Q: What surface of the target does the binder cover?

A: The target is a 3'-5' exonuclease from Bacteroidales. The binder, a 75-residue minibinder, lays two helices over a surface made mostly of loops, where exposed hydrophobic side chains lie among positive charges. All structures and binding effects here are computed, not measured.

Q: These are the starting sequences.

Target: MNTEYAHTITKEEVEELPMEKFEGRIFVLTNEKEANRAVDYLERYPVLGFDTETRPNFRRGKRNKIALVQLSTEDTCFLFRLNRMGFPASLKKLLGNADVKKVGLSLRDDFGAIRKRTEIEPENFLDLQPYVGQFGIEAASLQKIYAILFQKKISKGQRLSNWEAEILTEPQQRYAALDAWACLHIYKQLNNQTTDELS

Binder: QEKKKKEKELEKLLKILEDIFDDFVELVKEFVEEGKGRPGGKVTPSEVKEFIPQVQNFPVYFVQFMEEIIEVLEQ

The two are predicted to dock like this:
């Protein structure tokens, strides 16, 4: 064990931590031309953070279609608004691009949500859920995993917001970008540790 | 056995309800804390107007949740 991470953390312990903020650039994409330019940019990166958002509905059989896909580099996050433009072909190609790793959490749910809009053949996705276990981390939520690693908390305040709103608010944009970026940040921290252990 | 299975399902639904309330409380807390960080330490009427749409979702979620409980109980 090169760094001794806590195995778990309580909700009360997380609540006392300072808030994390995403300080990078955020681009909200609402049409295919914007999406194509974003994909051209993102394809240059070997690893991206990934997340999705759906407008909540708690009635059985009345789940909404996915509204947002987030893809983030270390300093820039792109928010693809699917309720505005559908699912662009270029985005499908990026998600199927084996040369670009996408890192997310609980990806089975995300793929299921995407498949309600379109068929995809995802390639080179890493789910943090099983990945963090090899470092002794037993926590399941993004908030707890992040708190264990960085001693900062991630807001949940926008989680149940309306992701189909005509205009995403600044808090919604920051929340969505932070979630995708945090996955990348977790991955890079742990991947660095794996390299150090081989030394 | 059937009673125990129903109780377990109701406990899962209760957990979901708690999570919705927790998210609501966190949203309100963050709104209040932003108000305290401004000159004067007060939330303005304009800020309340922008906040209302965010909280208006929660009554809808609670009704949807109650409808889900009813559906589970009627099975």
């Amino acid at each position: 064990m090169n760094t001794e991470y806590a195995h778990t953390i309580t909700k009360e312990e997380v609540e006392e931590l300072p808030m994390e903020k995403f300080e990078g650039r955020i681009f909200v994409l609402t049409n295919e031309k914007e999406a194509n330019r974003a994909v051209d940019y993102l394809e240059r990166y070997p690893v991206l953070g990934f997340d999705t958002e759906t407008r909540p509905n708690f009635r059985r059989g009345k789940r909404n279609k996915i509204a947002l896909v987030q893809l983030s580099t270390e300093d820039t996050c792109f928010l693809f608004r699917l309720n505005r433009m559908g699912f662009p072909a270029s985005l499908k190609k990026l998600l199927g691009n084996a040369d670009v790793k996408k890192v997310g959490l609980s990806l089975r749910d995300d793929f299921g949500a995407i498949r309600k809009r379109t068929e995809i053949e995802p390639e080179n996705f890493l789910d943090l859920q099983p990945y963090v276990g090899q470092f002794g981390i037993e926590a399941a939520s993004l908030q707890k995993i992040y708190a264990i690693l960085f001693q900062k908390k991630i807001s949940k305040g926008q989680r149940l917001s309306n992701w189909e709103a005509e205009i995403l608010t600044e808090p919604q944009q920051r929340y969505a970008a932070l979630d995708a970026w945090a996955c990348l940040h977790i991955y890079k921290q742990l991947n660095n540790q794996t390299t150090d252990e081989l030394s | 056995q059937e009673k125990k299975k129903k109780e377990k399902e109701l406990e899962k639904l209760l957990k979901i309800l708690e999570d919705i309330f927790d998210d609501f409380v966190e949203l309100v807390k963050e709104f209040v804390e932003e108000g305290k960080g401004r000159p004067g330490g007060k939330v303005t009427p304009s800020e309340v107007k922008e906040f209302i749409p965010q909280v208006q979702n929660f009554p809808v979620y609670f009704v949807q949740f109650m409808e889900e409980i009813i559906e589970v109980l009627e099975q």

What do the binder mutations D19Q and Y61D do together?

A: Asp19 grazes target Arg159, while Tyr61 rests against target Pro56, Phe58 and Leu160 and hydrogen-bonds to the Leu160 backbone. The candidate ranks far worse. It has no reliable placement on the target. Trading a ring for a charge in a hydrophobic patch is a plausible cause, though neither mutation is isolated.

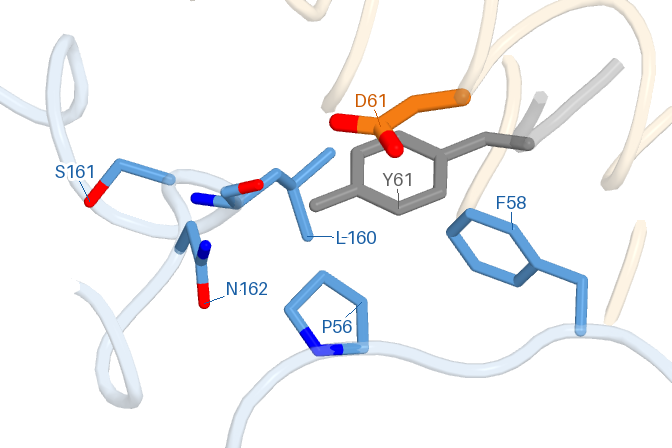
Y61D near target Pro56, Phe58 and Leu160, with the old side chain gray, the new one orange and target residues blue. Only one of the repeated predictions is pictured each time, with dashes for its possible hydrogen bonds; only those that persist from model to model count as bonds in the text.

Q: What about L27W with E67R?

A: Leu27 lies against target Gly157, and Glu67 forms a salt bridge with target Arg59. Predicted binding is reduced, and the binder's position becomes uncertain. Tryptophan may crowd the loop, or the two arginines may repel each other.

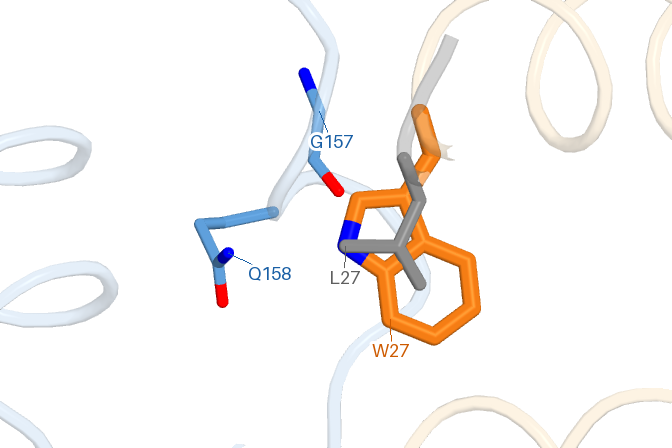
L27W beside target Gly157 and Gln158.

Q: And D23V?

A: Asp23 makes salt bridges with target Lys156 and Arg159 and touches Leu160. The candidate ranks better and becomes the working design. Val23 nestles against target Lys156, Gly157 and Leu160, while binder Asp19 picks up a salt bridge with Arg159. A compact hydrophobic group seems to suit this spot, especially with a neighbor taking over some charge pairing.

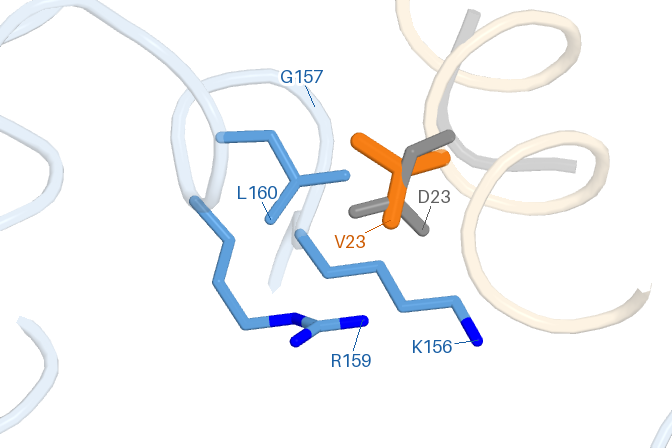
D23V among target Lys156, Gly157, Arg159 and Leu160.

Q: How does Y61S fare?

A: Tyr61 spans target Pro56, Phe58 and Leu160. With serine, predicted binding is far weaker, and no trustworthy arrangement emerges. Serine is probably too short to fill the ring's space or reach the backbone it bonded to.

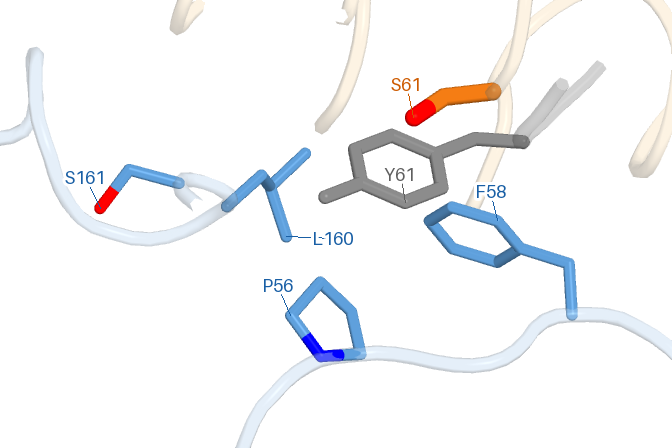
Y61S with target Pro56, Phe58 and Leu160.

Q: What happens with V23N?

A: Val23 contacts target Lys156, Gly157 and Leu160. The modelled interface deteriorates. Asn23 still touches Leu160 and hydrogen-bonds to the Lys156 backbone, but binder Ile20 loses its contact with Leu160. The new bond apparently does not repay the lost hydrophobic fit.

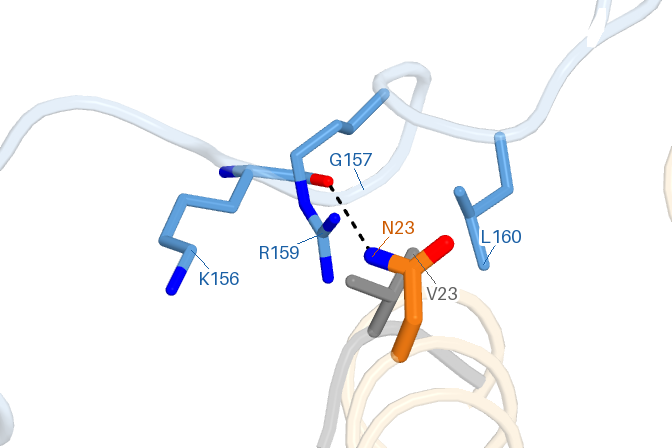
V23N beside target Lys156, Gly157 and Leu160.

Q: And E26D?

A: Glu26 lies along target Ser155 and Lys156, hydrogen-bonding to the latter's backbone. Predicted binding is essentially unchanged, so Glu26 stays. Asp26 forms a salt bridge with Lys156 but sits near the negative target Glu15, and the effects may cancel.

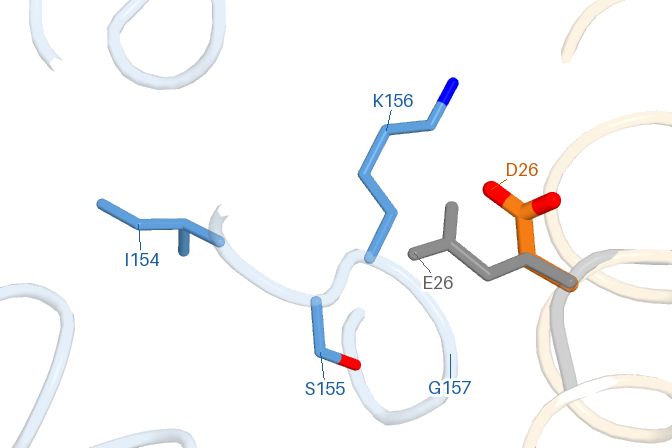
E26D near target Ser155 and Lys156.

Q: What comes of L27N with E67M?

A: Leu27 covers target Gly157, and Glu67 both touches and pairs with target Arg59. This candidate ranks worse. Asn27 keeps its contact and adds a hydrogen bond to the Gly157 backbone, and binder Gln64 gains one to target Asn57. Met67 touches Arg59 without the salt bridge. Either mutation could be responsible.

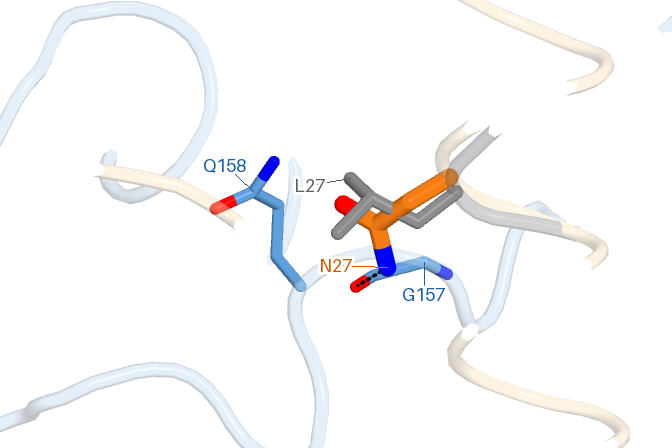
L27N next to target Gly157 and Gln158.

Q: And L27N alone?

A: Only the leucine over target Gly157 changes, and the candidate is expected to be a weaker binder. Asn27 again touches Gly157 and bonds to its backbone. This mutation is therefore costly by itself, perhaps because burying a polar amide costs more than one hydrogen bond returns.

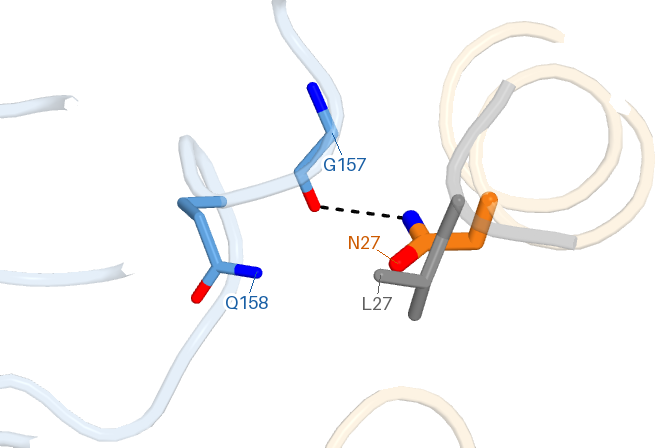
L27N by target Gly157 and Gln158.

Q: What does N57L do?

A: Binder Asn57 only brushes target Leu160, Ser161 and Asn162. Predicted binding is improved, and the working design adopts the mutation. Leu57 settles against Ser161 and Asn162, probably filling space that asparagine left loose. Even polar residues offer carbon surfaces for a leucine to cover.

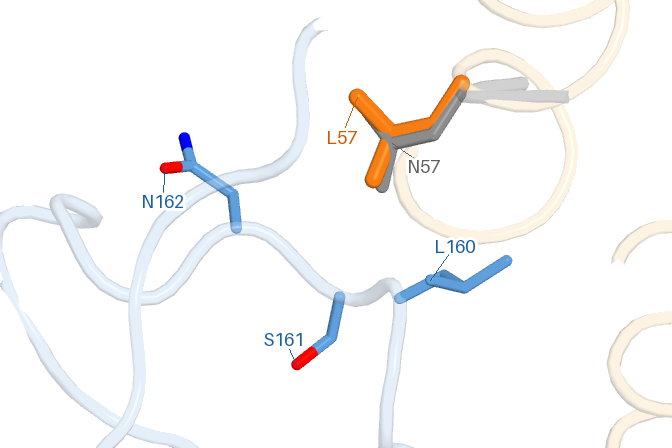
N57L alongside target Leu160, Ser161 and Asn162.

Q: How about E9Q?

A: Glu9 forms a salt bridge with target Arg60. The candidate ranks about the same and is set aside. Gln9 hardly reaches Arg60, suggesting that this bridge adds little.

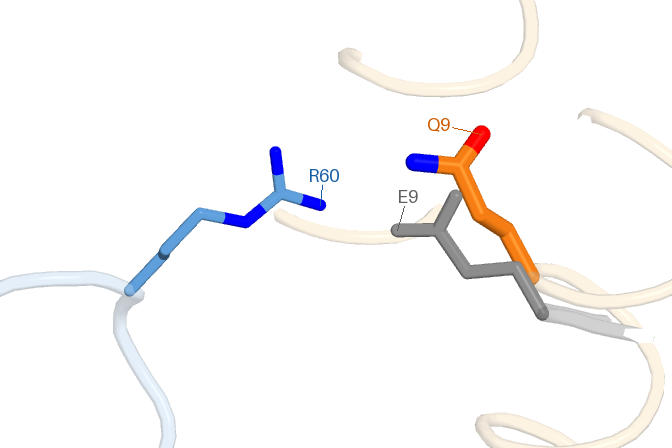
E9Q near target Arg60.

Q: And V23M?

A: Val23 sits against target Lys156, Gly157 and Leu160. Predicted binding is much weaker with methionine. Met23 contacts Arg159 and Leu160 instead. Binder Glu26 loses touch with target Gly157, while binder Glu30 gains contacts with target Met19, Ser155 and Lys156. The longer side chain may shift the helix along the loop, so shape appears to matter as well as hydrophobicity.

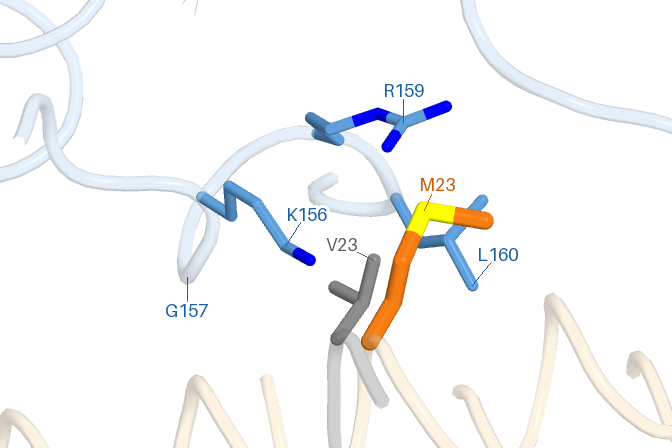
V23M among target Lys156, Gly157, Arg159 and Leu160.

Q: What about E26D together with F65V?

A: Glu26 now touches target Lys156 and Gly157 and lies near target Glu15, while Phe65 skims target Phe58. The modelled interface improves, and both mutations enter the working design. Asp26 still touches Lys156 and remains near Glu15, and Val65 fits against target Phe58. Binder Glu30 gains contact with target Ser155 and a bond to the Gly157 backbone, and binder Glu68 pairs with target Arg59. Smaller side chains may let the helices seat better. E26D made little difference earlier, which hints at F65V, but that mutation is never tried alone.

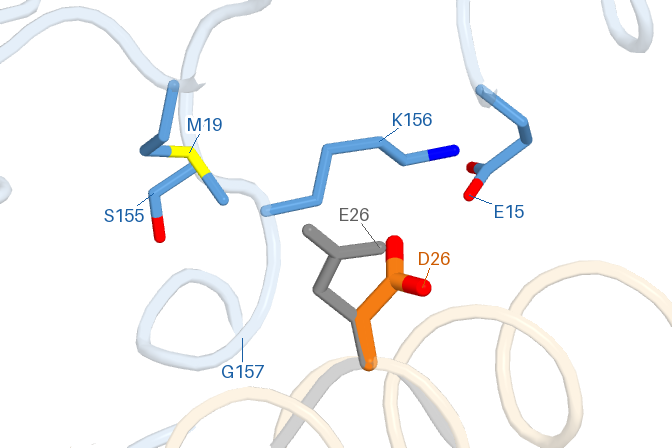
E26D with target Glu15, Ser155, Lys156 and Gly157.

Q: What is the effect of E71K?

A: Glu71 pairs with target Arg59. Predicted binding is about level, and Glu71 is retained. Lys71 finds no lasting partner, and binder Glu67 and Glu68 each lose an interaction with Arg59. The contacts do not explain why these losses cost so little.

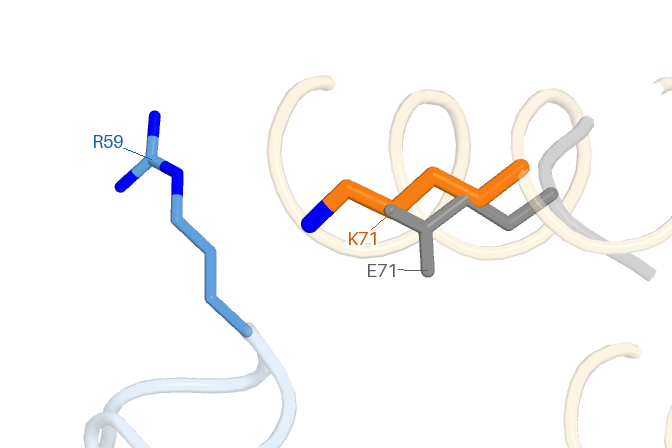
E71K near target Arg59.

Q: And K36L with Y61D?

A: Lys36 makes no persistent target contact, whereas Tyr61 meets target Pro56, Phe58 and Leu160. The candidate is expected to be a far weaker binder. Leu36 also stays clear, and Asp61 keeps only the contact with target Phe58. Binder Phe58 leaves target Leu160, binder Glu30 loses its bond to target Gly157, and binder Glu34 loses its salt bridge with target Arg174, though binder Gln64 gains a bond to the target Arg59 backbone. Given the Y61S result, losing the ring is the likely cause.

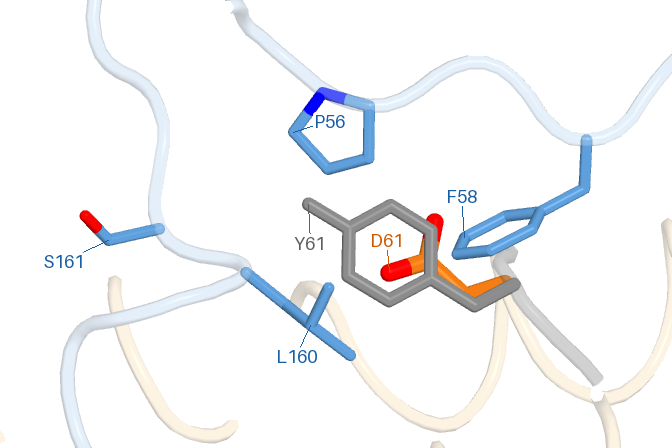
Y61D beside target Pro56, Phe58 and Leu160.

Q: How do D19H and F58R fare together?

A: Asp19 pairs with target Arg159, and binder Phe58 leans on target Leu160. The candidate ranks far worse. His19 touches Arg159 without a salt bridge, and Arg58 only grazes target Gly157. A charge pair and a hydrophobic contact vanish together, so their shares of the loss cannot be separated.

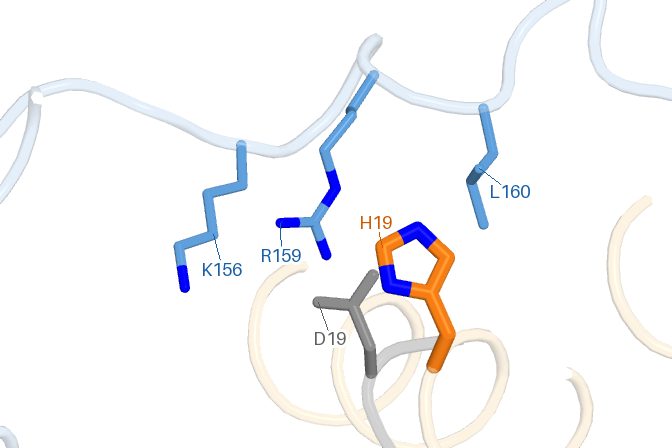
D19H near target Lys156, Arg159 and Leu160.

Q: And E50L?

A: Glu50 rests on target Thr169. Predicted binding hardly moves, and the mutation is not kept. Leu50 makes only glancing contact with Thr169, so this position probably contributes little.

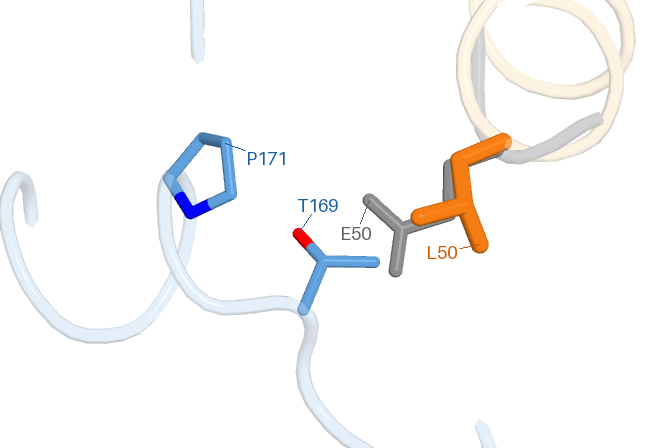
E50L by target Thr169 and Pro171.

Q: Which design is best overall?

A: The one carrying D23V, E26D, N57L and F65V. It ranks far better than the start, and its interface is predicted with confidence.

Final binder: QEKKKKEKELEKLLKILEDIFDVFVDLVKEFVEEGKGRPGGKVTPSEVKEFIPQVQLFPVYFVQVMEEIIEVLEQ

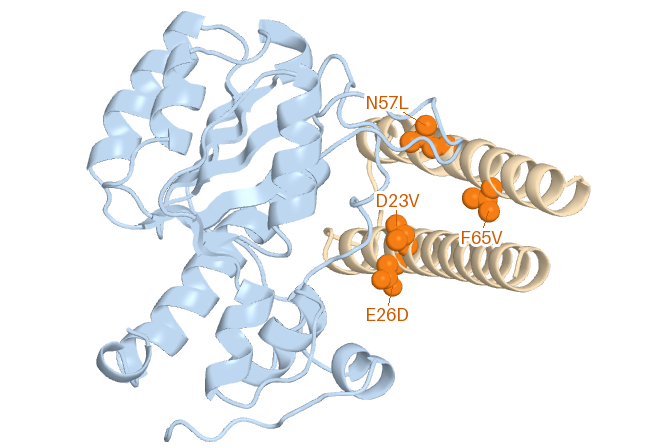
The final complex, with the target pale blue, the binder pale orange and side chains that differ from the start as orange spheres.

Q: What does this target want from a binder?

A: The predictions favor hydrophobic cover over target Phe58 and Leu160, supplied by binder Tyr61 along with Ile16, Ile20, Phe58 and Val65. Along the target loop from Lys156 to Asn162, they favor a compact valine at binder position 23 and leucines at 27 and 57. Acidic binder residues face the surrounding arginines, including Asp19 at target Arg159 and Glu67 at target Arg59, although these two are never changed alone and the salt bridges from binder positions 9 and 71 appear dispensable.

They disfavor small polar replacements for Tyr61, a long methionine at 23, and asparagine at 23 or 27, even when it adds a hydrogen bond.